The binder, a nanobody, covered a mostly helical surface on a VapC family toxin from a type II toxin-antitoxin system of Hydrogenophaga sp. There, a patch of nonpolar side chains lay beside a loop bearing lysine and arginine. All structures here were computed, so every effect on binding is a prediction rather than a measurement.

Target sequence: MITHLLDTNIISYALRPQNQRLAHRLHAAMVDEYVGISVITRAEIRAGQCRMEAQDKRRGAIDQMLDALPTLVWTTQAADLYGEAHTLLMNKGQPIGSLDVQIAVHAMAENLVLVTHNTRHFERIPGLKLEDWMV

Starting nanobody: DVQLVESGGGLVQPGGSLRLSCAASGDISNAYIYGWYRQAPGKQRELVATIIGFIFTYYADSVKGRFTISRDNAKNTVYLQMNSLRPEDTAVYYCNADGGGLFEDDTDYWGQGTLVTVSS

Predicted complex (target, then binder):
């Protein structure tokens, strides 16, 4: 059962050699099958892959990564929460990027914990459950 | 700069095994994307296997199930375990590392290559 939604930067940090503790935690979570990604995160990863040359050594390994991580579809409930969260943030003069808001409300709509190192940005959204696996 | 030194090549009979090593030195904090390429005489260089971080791998169809790429972070070394070798695997094998981030284009680092010959 998926309980945690990973953002793109946690995945990127887990791939770095200096973050072995994070890499082990991510791998264990994938084996235990409780982590997934938003379709928004999948779109970001695909956009990055599409900028690569056809013979780039990364392309096939990125395909394997996306096959190993369950992708959750974005819902109308997430869309309605987006309107509320976006408006709240704009009214407070504290905007965050549109894609980050979309990922945050996706986690809220599905009652998931968002795993991110950007906790300062995401803590501005009321009701969002956060974990930072870098600490 | 990252420096890559391959070793482990040699002559082996069909059906045999070899393990290639790629020792990385220099500023390895940016080098988490490694590939093994090979080039047979008269052919273009082709990608054989990729490893990103410690988890995500890719293999060309021609080697899938026979070759395994792995990484030992403590030794800064990437391996290619080659089993069930065939004469068509005969080539110079090159290690490659990307000096940039996952989605950034940057200068690749190449080793000098190690020769693998599969012959009766």
């Amino acid at each position: 059962m998926i309980t945690h939604l990973l953002d793109t930067n946690i995945i990127s940090y887990a791939l770095r050699p200096q973050n072995q503790r994070l890499a082990h935690r991510l791998h264990a979570a994938m084996v235990d099958e409780y982590v997934g990604i938003s379709v928004i995160t999948r779109a970001e990863i695909r956009a990055g892959q599409c900028r690569m040359e056809a013979q780039d050594k990364r392309r096939g390994a990125i395909d394997q990564m996306l096959d190993a991580l369950p992708t959750l579809v974005w819902t109308t409930q997430a869309a309605d929460l987006y309107g509320e969260a976006h408006t709240l943030l704009m009214n407070k003069g504290q905007p965050i990027g549109s894609l980050d808001v979309q990922i945050a409300v996706h986690a809220m709509a599905e009652n998931l914990v968002l795993v991110t190192h950007n906790t300062r940005h995401f803590e501005r959204i009321p009701g969002l459950k956060l974990e930072d696996w870098m600490v | 700069d990252v420096q890559l030194v391959e070793s482990g090549g040699g002559l082996v009979q069909p059906g045999g095994s070899l393990r290639l090593s790629c020792a990385a030195s220099g500023d390895i904090s940016n080098a988490y994307i490694y590939g093994w390429y090979r080039q047979a005489p008269g052919k273009q260089r082709e990608l054989v296997a990729t490893i990103i971080g410690f988890i995500f791998t890719y293999y060309a169809d021609s080697v899938k199930g026979r070759f395994t790429i792995s990484r030992d972070n403590a030794k800064n070394t990437v391996y290619l375990q080659m089993n069930s070798l065939r004469p068509e695997d005969t080539a110079v094998y090159y290690c490659n590392a990307d000096g940039g981030g996952l989605f950034e284009d940057d200068t690749d680092y190449w080793g000098q290559g190690t020769l693998v010959t599969v012959s009766s």

Residues are numbered sequentially along each chain, not by an antibody scheme. All substitutions were in the binder, whose three binding loops are CDR1, CDR2 and CDR3. The starting design served as the first lead.

## Variant 1: I33A, G35D, F103L

In CDR1, I33 lay against target K57 and R58, and G35 grazed K57. In CDR3, F103 covered target I45, G48 and M52. Predicted affinity fell sharply, and the binder could not be placed reliably. Lost packing at position 33 or crowding at 35 may have contributed, but no substitution could be singled out.

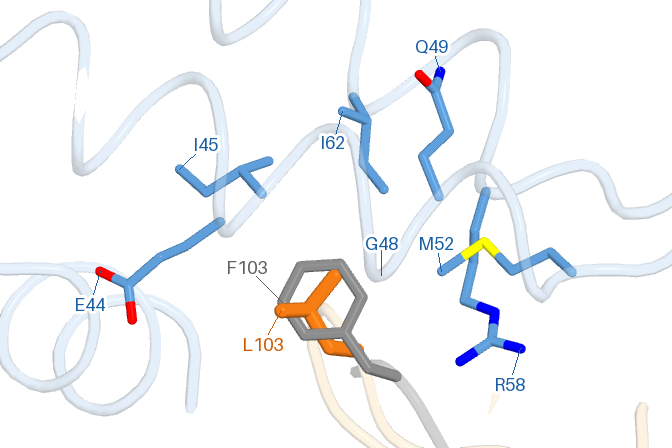
F103L, with the old side chain in gray, the new in orange, and target residues including I45, G48 and M52 in blue. Each close-up shows one of several predicted models, with close polar atoms joined by dashes; the text goes by what most predictions agree on, which may be fewer bonds.

## Variant 2: I33Q, I52Y, A97E

I33 rested on target K57 and R58, I52 in CDR2 met target L15, R58 and A61, and A97 in CDR3 brushed target K57. The result was a large fall in predicted affinity. No dependable complex emerged; perhaps these sites could not accommodate larger, more polar groups.

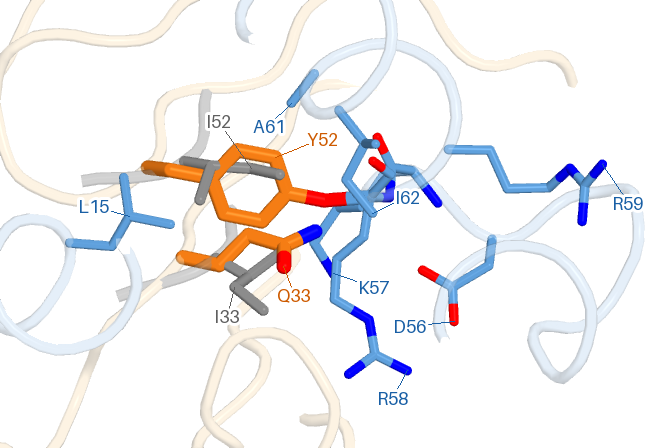
I52Y and I33Q beside target L15, K57, R58 and A61.

## Variant 3: Y32W, F56L

Y32 in CDR1 lay along target L15, R16 and P17, while F56 in CDR2 contacted target L15, M30 and M65. Predicted affinity held about level, and the current lead was kept. W32 retained the same partners, and L56 exchanged target M30 for A61. Both preserved the character of their side chains, which probably made the pair tolerable.

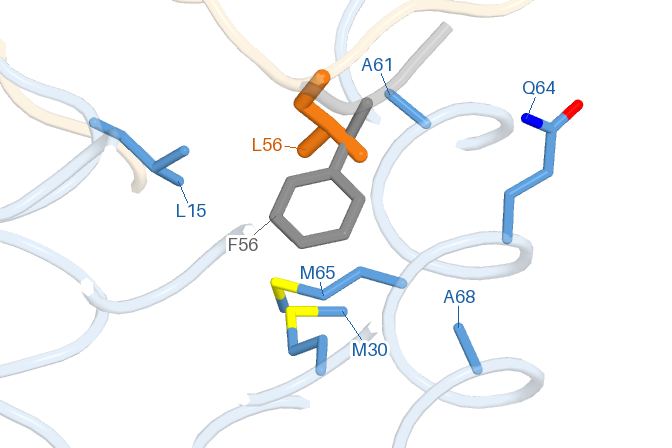
F56L among target L15, M30, A61 and M65.

## Variant 4: Y32R, I33A, E104R

Y32 had touched target L15 through P17, and I33 target K57 and R58. The backbone of E104, in CDR3, hydrogen-bonded to target R58. Predicted affinity fell steeply. R32 kept only target R16, a like charge, A33 kept only target R58, and R104 lacked the hydrogen bond. Repulsion and reduced packing were both plausible causes.

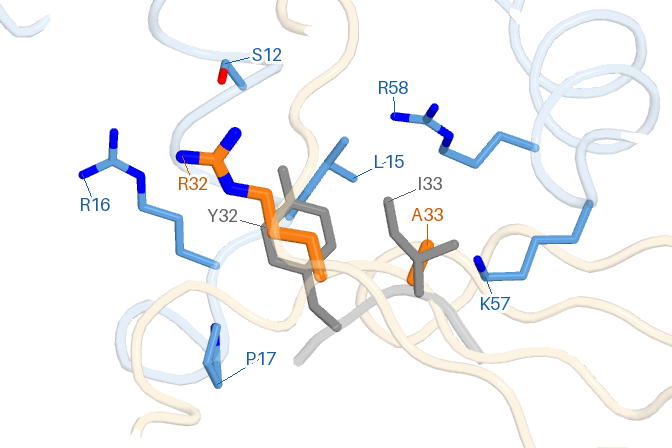
Y32R and I33A near target R16, K57 and R58.

## Variant 5: N30S, F56K

N30 in CDR1 had no consistent partner, whereas F56 sat on target L15, M30 and M65. Predicted affinity fell far below that of the current lead. The binder shifted, and although S30 hydrogen-bonded to target Q20, K56 touched only target Q64. A charged lysine probably suited the nonpolar patch poorly.

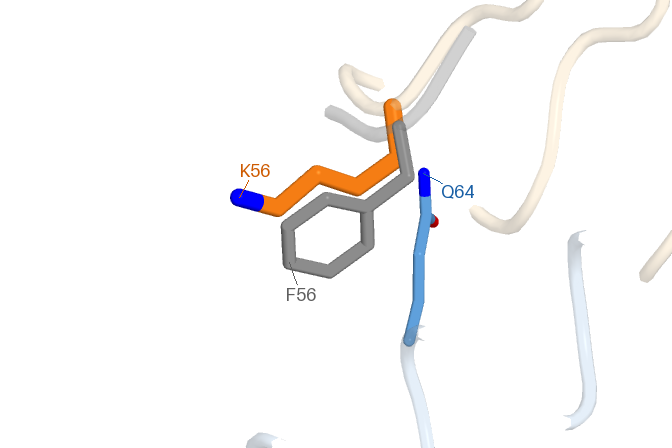
F56K beside target Q64, with the old binder laid onto the new pose.

## Variant 6: Y32H, G53K, Y58V

Y32 spanned target L15 through P17. In CDR2, G53 skimmed target L15 and Y58 covered target G60 and A61. A sharp fall in predicted affinity followed. H32 retained only target P17, K53 reached target L15, A23 and the R16 backbone, and V58 kept its partners. Binder I52 lost target L15 and R58, suggesting that the added contacts came at the expense of existing packing.

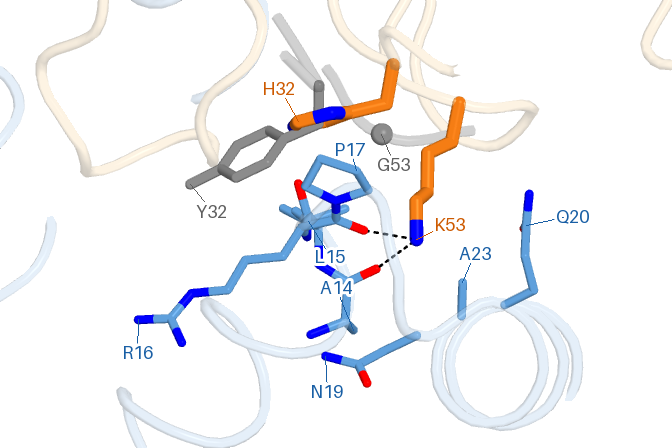
Y32H and G53K with target L15, R16, P17 and A23.

## Variant 7: S29P, Y32R

Within CDR1, S29 lightly touched target P17 and Q18, and Y32 leaned on target L15, R16 and P17. Predicted affinity fell heavily, with no trustworthy binding geometry. Arginine may again have been repelled by target R16, and proline may have distorted the loop.

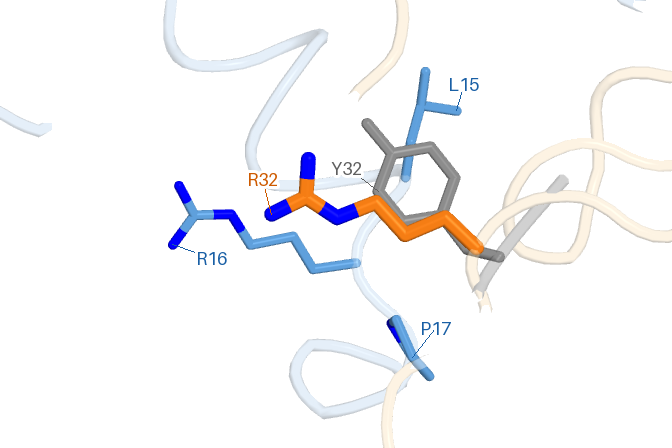
Y32R next to target L15, R16 and P17.

## Variant 8: N96L, F103V, D105E

In CDR3, N96 hydrogen-bonded to target K57, F103 covered target I45, G48 and M52, and D105 formed a salt bridge with target R58. Predicted affinity fell. L96 lost the hydrogen bond, V103 no longer reached target I45, and E105 lost the bridge while staying near the like charge of target D56. Any of these losses could have mattered.

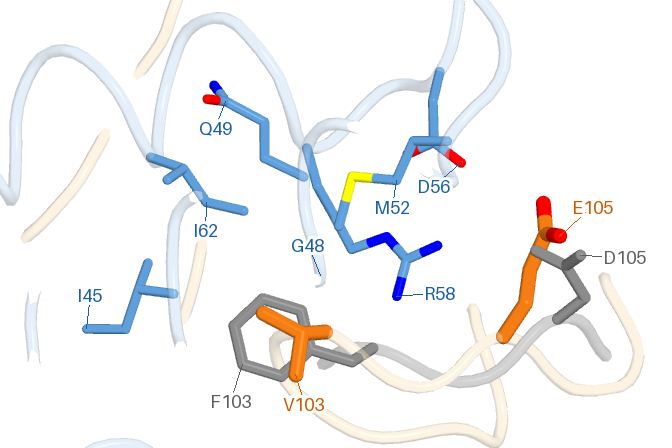
F103V and D105E with target I45, M52, D56 and R58.

## Variant 9: F54S, F103L

F54 in CDR2 rested on target P17 and Q20, and F103 on target I45, G48 and M52. Predicted affinity rose, and this variant became the current lead. S54 made no lasting contact, L103 kept target I45 and G48, and neighboring L102 gained target L15 and M65. Removing ring bulk may have let CDR3 settle better, though neither substitution was tested alone.

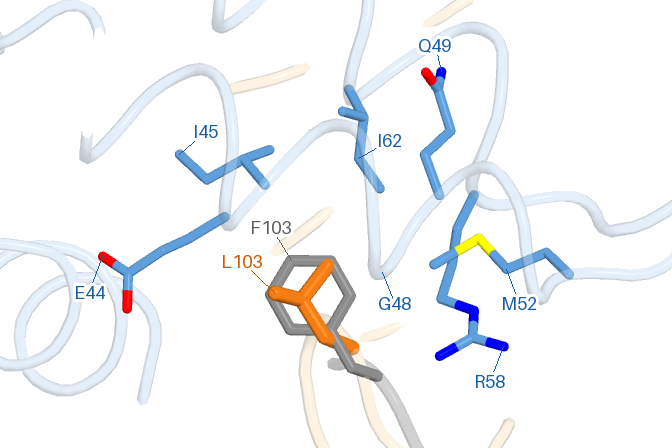
F103L against target I45, G48, M52 and I62.

## Variant 10: A31I, I55L, F56L

A31 in CDR1 grazed target P17. I55 in CDR2 made only glancing contacts, including target L15, A23 and H27, and F56 met target L15, M30 and M65. Predicted affinity rose again, and all three substitutions were carried forward. I31 stayed peripheral, L55 settled against target A14, L15 and A23, and L56 kept target L15 and M65. Leucine's different branching may have improved the fit at position 55, but its share was not isolated.

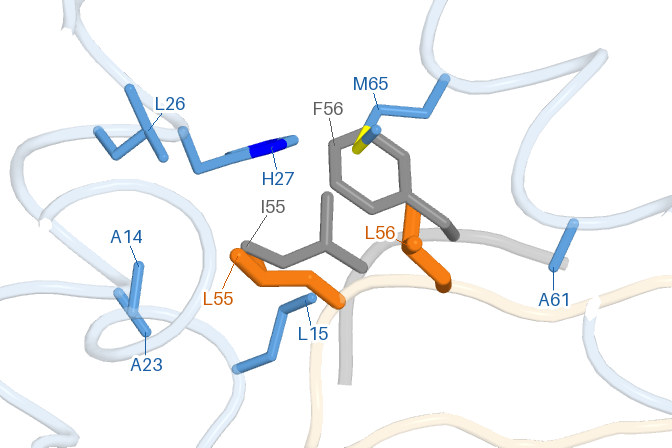
F56L and I55L among target A14, L15, A23 and M65.

## Variant 11: I33A, L55I, L103F

I33 contacted target K57 and R58, L55 target A14, L15 and A23, and L103 target I45 and G48. Predicted affinity fell sharply. F103 added target M52 and I62, and I55 moved to target A23 and H27, but A33 hardly reached target K57. Binder Y32 also left its usual partners for target R58, so I33 may have helped hold CDR1 in place.

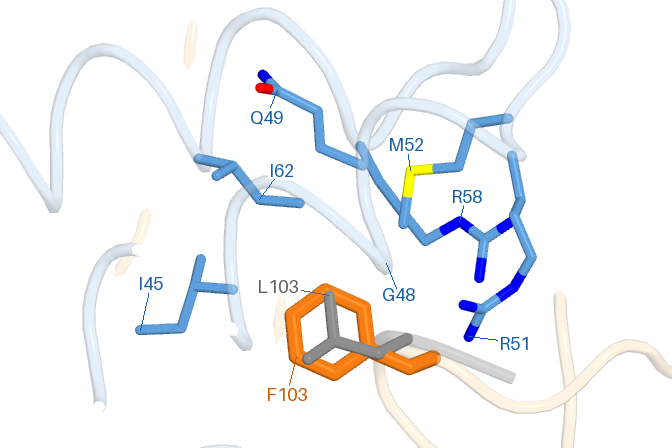
L103F beside target I45, G48, M52 and I62.

## Variant 12: G35W, A97D

G35 and A97 were both small residues just within reach of target K57. Replacing them brought a steep fall in predicted affinity and left the binder's placement uncertain. There may have been too little room for larger side chains, even an acid that could in principle attract lysine.

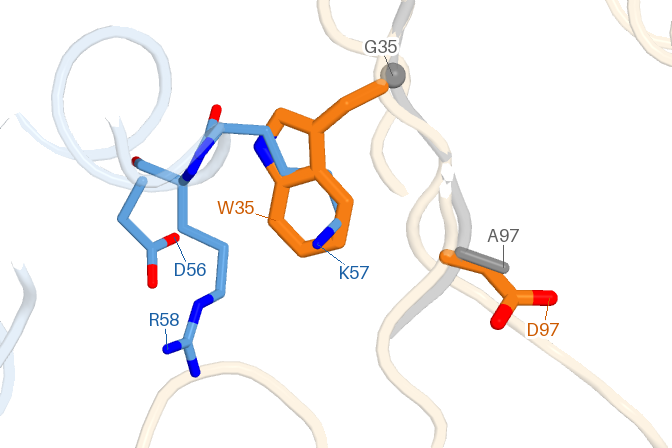
G35W and A97D near target D56, K57 and R58, with the variant laid onto the earlier design's pose.

## Variant 13: Y34F, L102D, D105S

Y34 in CDR1 brushed target K57. L102 lay against target L15 and I62, its backbone hydrogen-bonded to target R58, and D105 paired with that same arginine. Predicted affinity fell by a wide margin. With no reliable complex to inspect, the likely costs were a charge in a nonpolar site and the removal of a salt bridge.

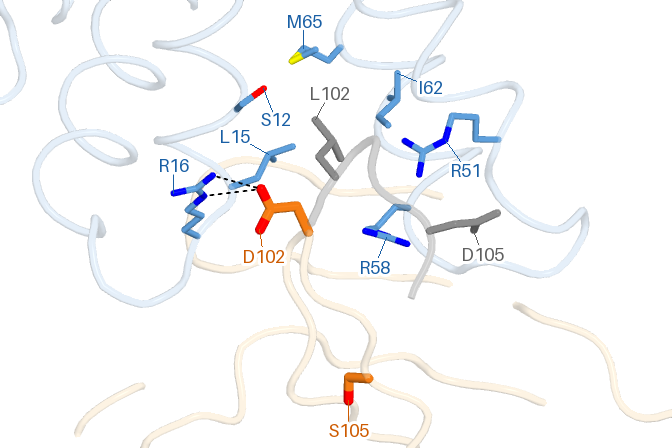
L102D and D105S with target L15, R58 and I62.

## Variant 14: Y32W, T50S, T57R

Y32 covered target L15 through P17. In CDR2, T50 hydrogen-bonded to the backbone of target K57, and the T57 backbone to target Q64. This time predicted affinity fell. W32 and S50 kept their contacts, but binder R57 lost the bond to Q64, and binder D98 lost a salt bridge with target R58. Since W32 had been tolerated in variant 3, these polar losses seemed the likelier cause.

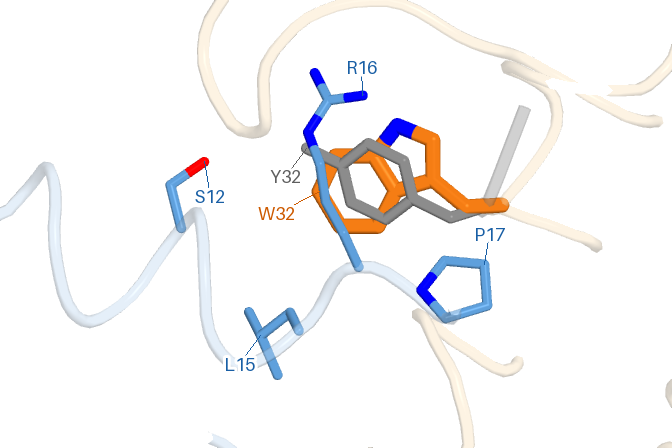
Y32W alongside target L15, R16 and P17.

## Variant 15: Y32F, I52L, L56F

All three original residues touched target L15; Y32 also met target R16 and P17, I52 target A61, and L56 target M65. Predicted affinity rose, making this the current lead. F32 now lay on target L15 and R58, L52 kept its partners, and F56 added target M30 and A68. Fuller coverage of the nonpolar patch may have helped, although the gain belonged to the three together.

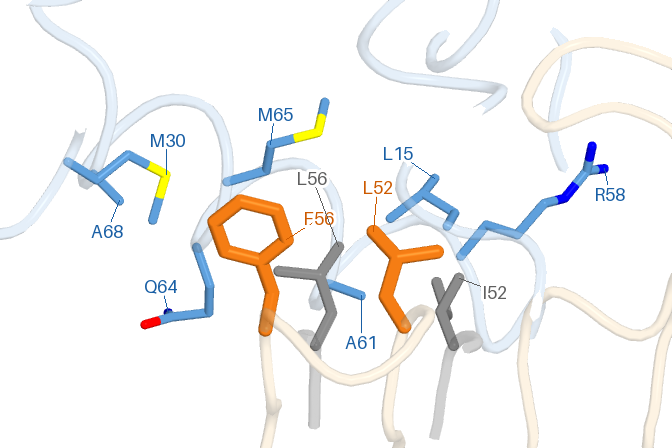
L56F and I52L among target L15, M30, A61, M65 and A68.

## Variant 16: Y34W, L52F

Y34 skimmed target K57, and L52 sat against target L15 and A61. Predicted affinity fell greatly. W34 remained marginal and F52 added target I62, but binder L102 lost both target L15 and its backbone hydrogen bond to target R58. The ring at 52 may have displaced CDR3, consistent with the fall when tyrosine was tried there.

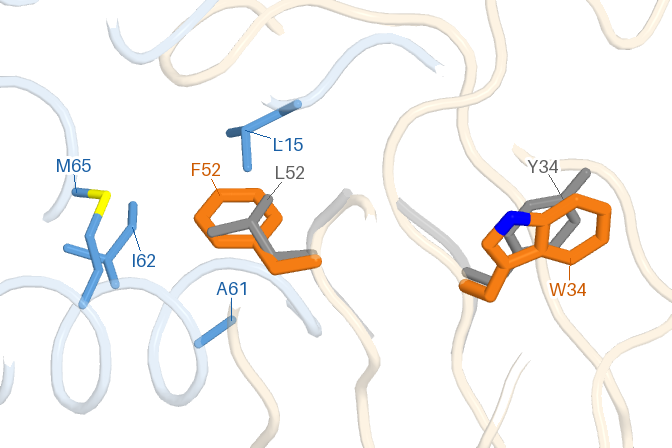
L52F and Y34W, with target L15, A61, I62 and M65.

## The resulting design

Variant 15 was the best overall, with predicted affinity far above that of the start and a confidently modelled interface. It carried A31I, Y32F, I52L, F54S, I55L and F103L, with position 56 restored to phenylalanine.

Final nanobody: DVQLVESGGGLVQPGGSLRLSCAASGDISNIFIYGWYRQAPGKQRELVATILGSLFTYYADSVKGRFTISRDNAKNTVYLQMNSLRPEDTAVYYCNADGGGLLEDDTDYWGQGTLVTVSS

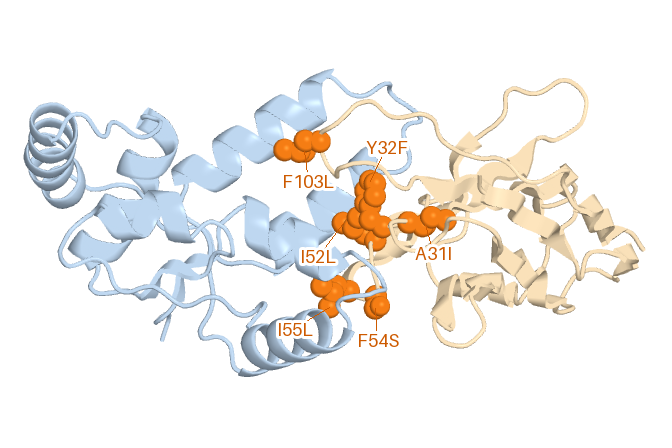
The final complex, with the target in pale blue, the binder in pale orange and side chains that differ from the start as orange spheres.

## What the target wants from a binder

The predictions favored nonpolar side chains around target L15, A61, I62 and M65: an aromatic ring at binder position 32, leucine or isoleucine at 52, phenylalanine or leucine at 56, and leucine at 102. The best design also used leucine at 55, against target L26 and H27, and at 103, against target I45 and G48. Position 54 did not need a ring.

Around target K57 and R58, the predictions favored keeping binder I33 for packing, small residues at 35 and 97, and hydrogen bonds from framework Y37, T50, N96 and the backbones of 102 and 104.

They disfavored arginine at binder position 32, charges at 56 or 102, rings at 52, a shorter or polar residue at 33, and bulk or charge at 35 and 97. Because substitutions always came in groups, each of these preferences remains an inference.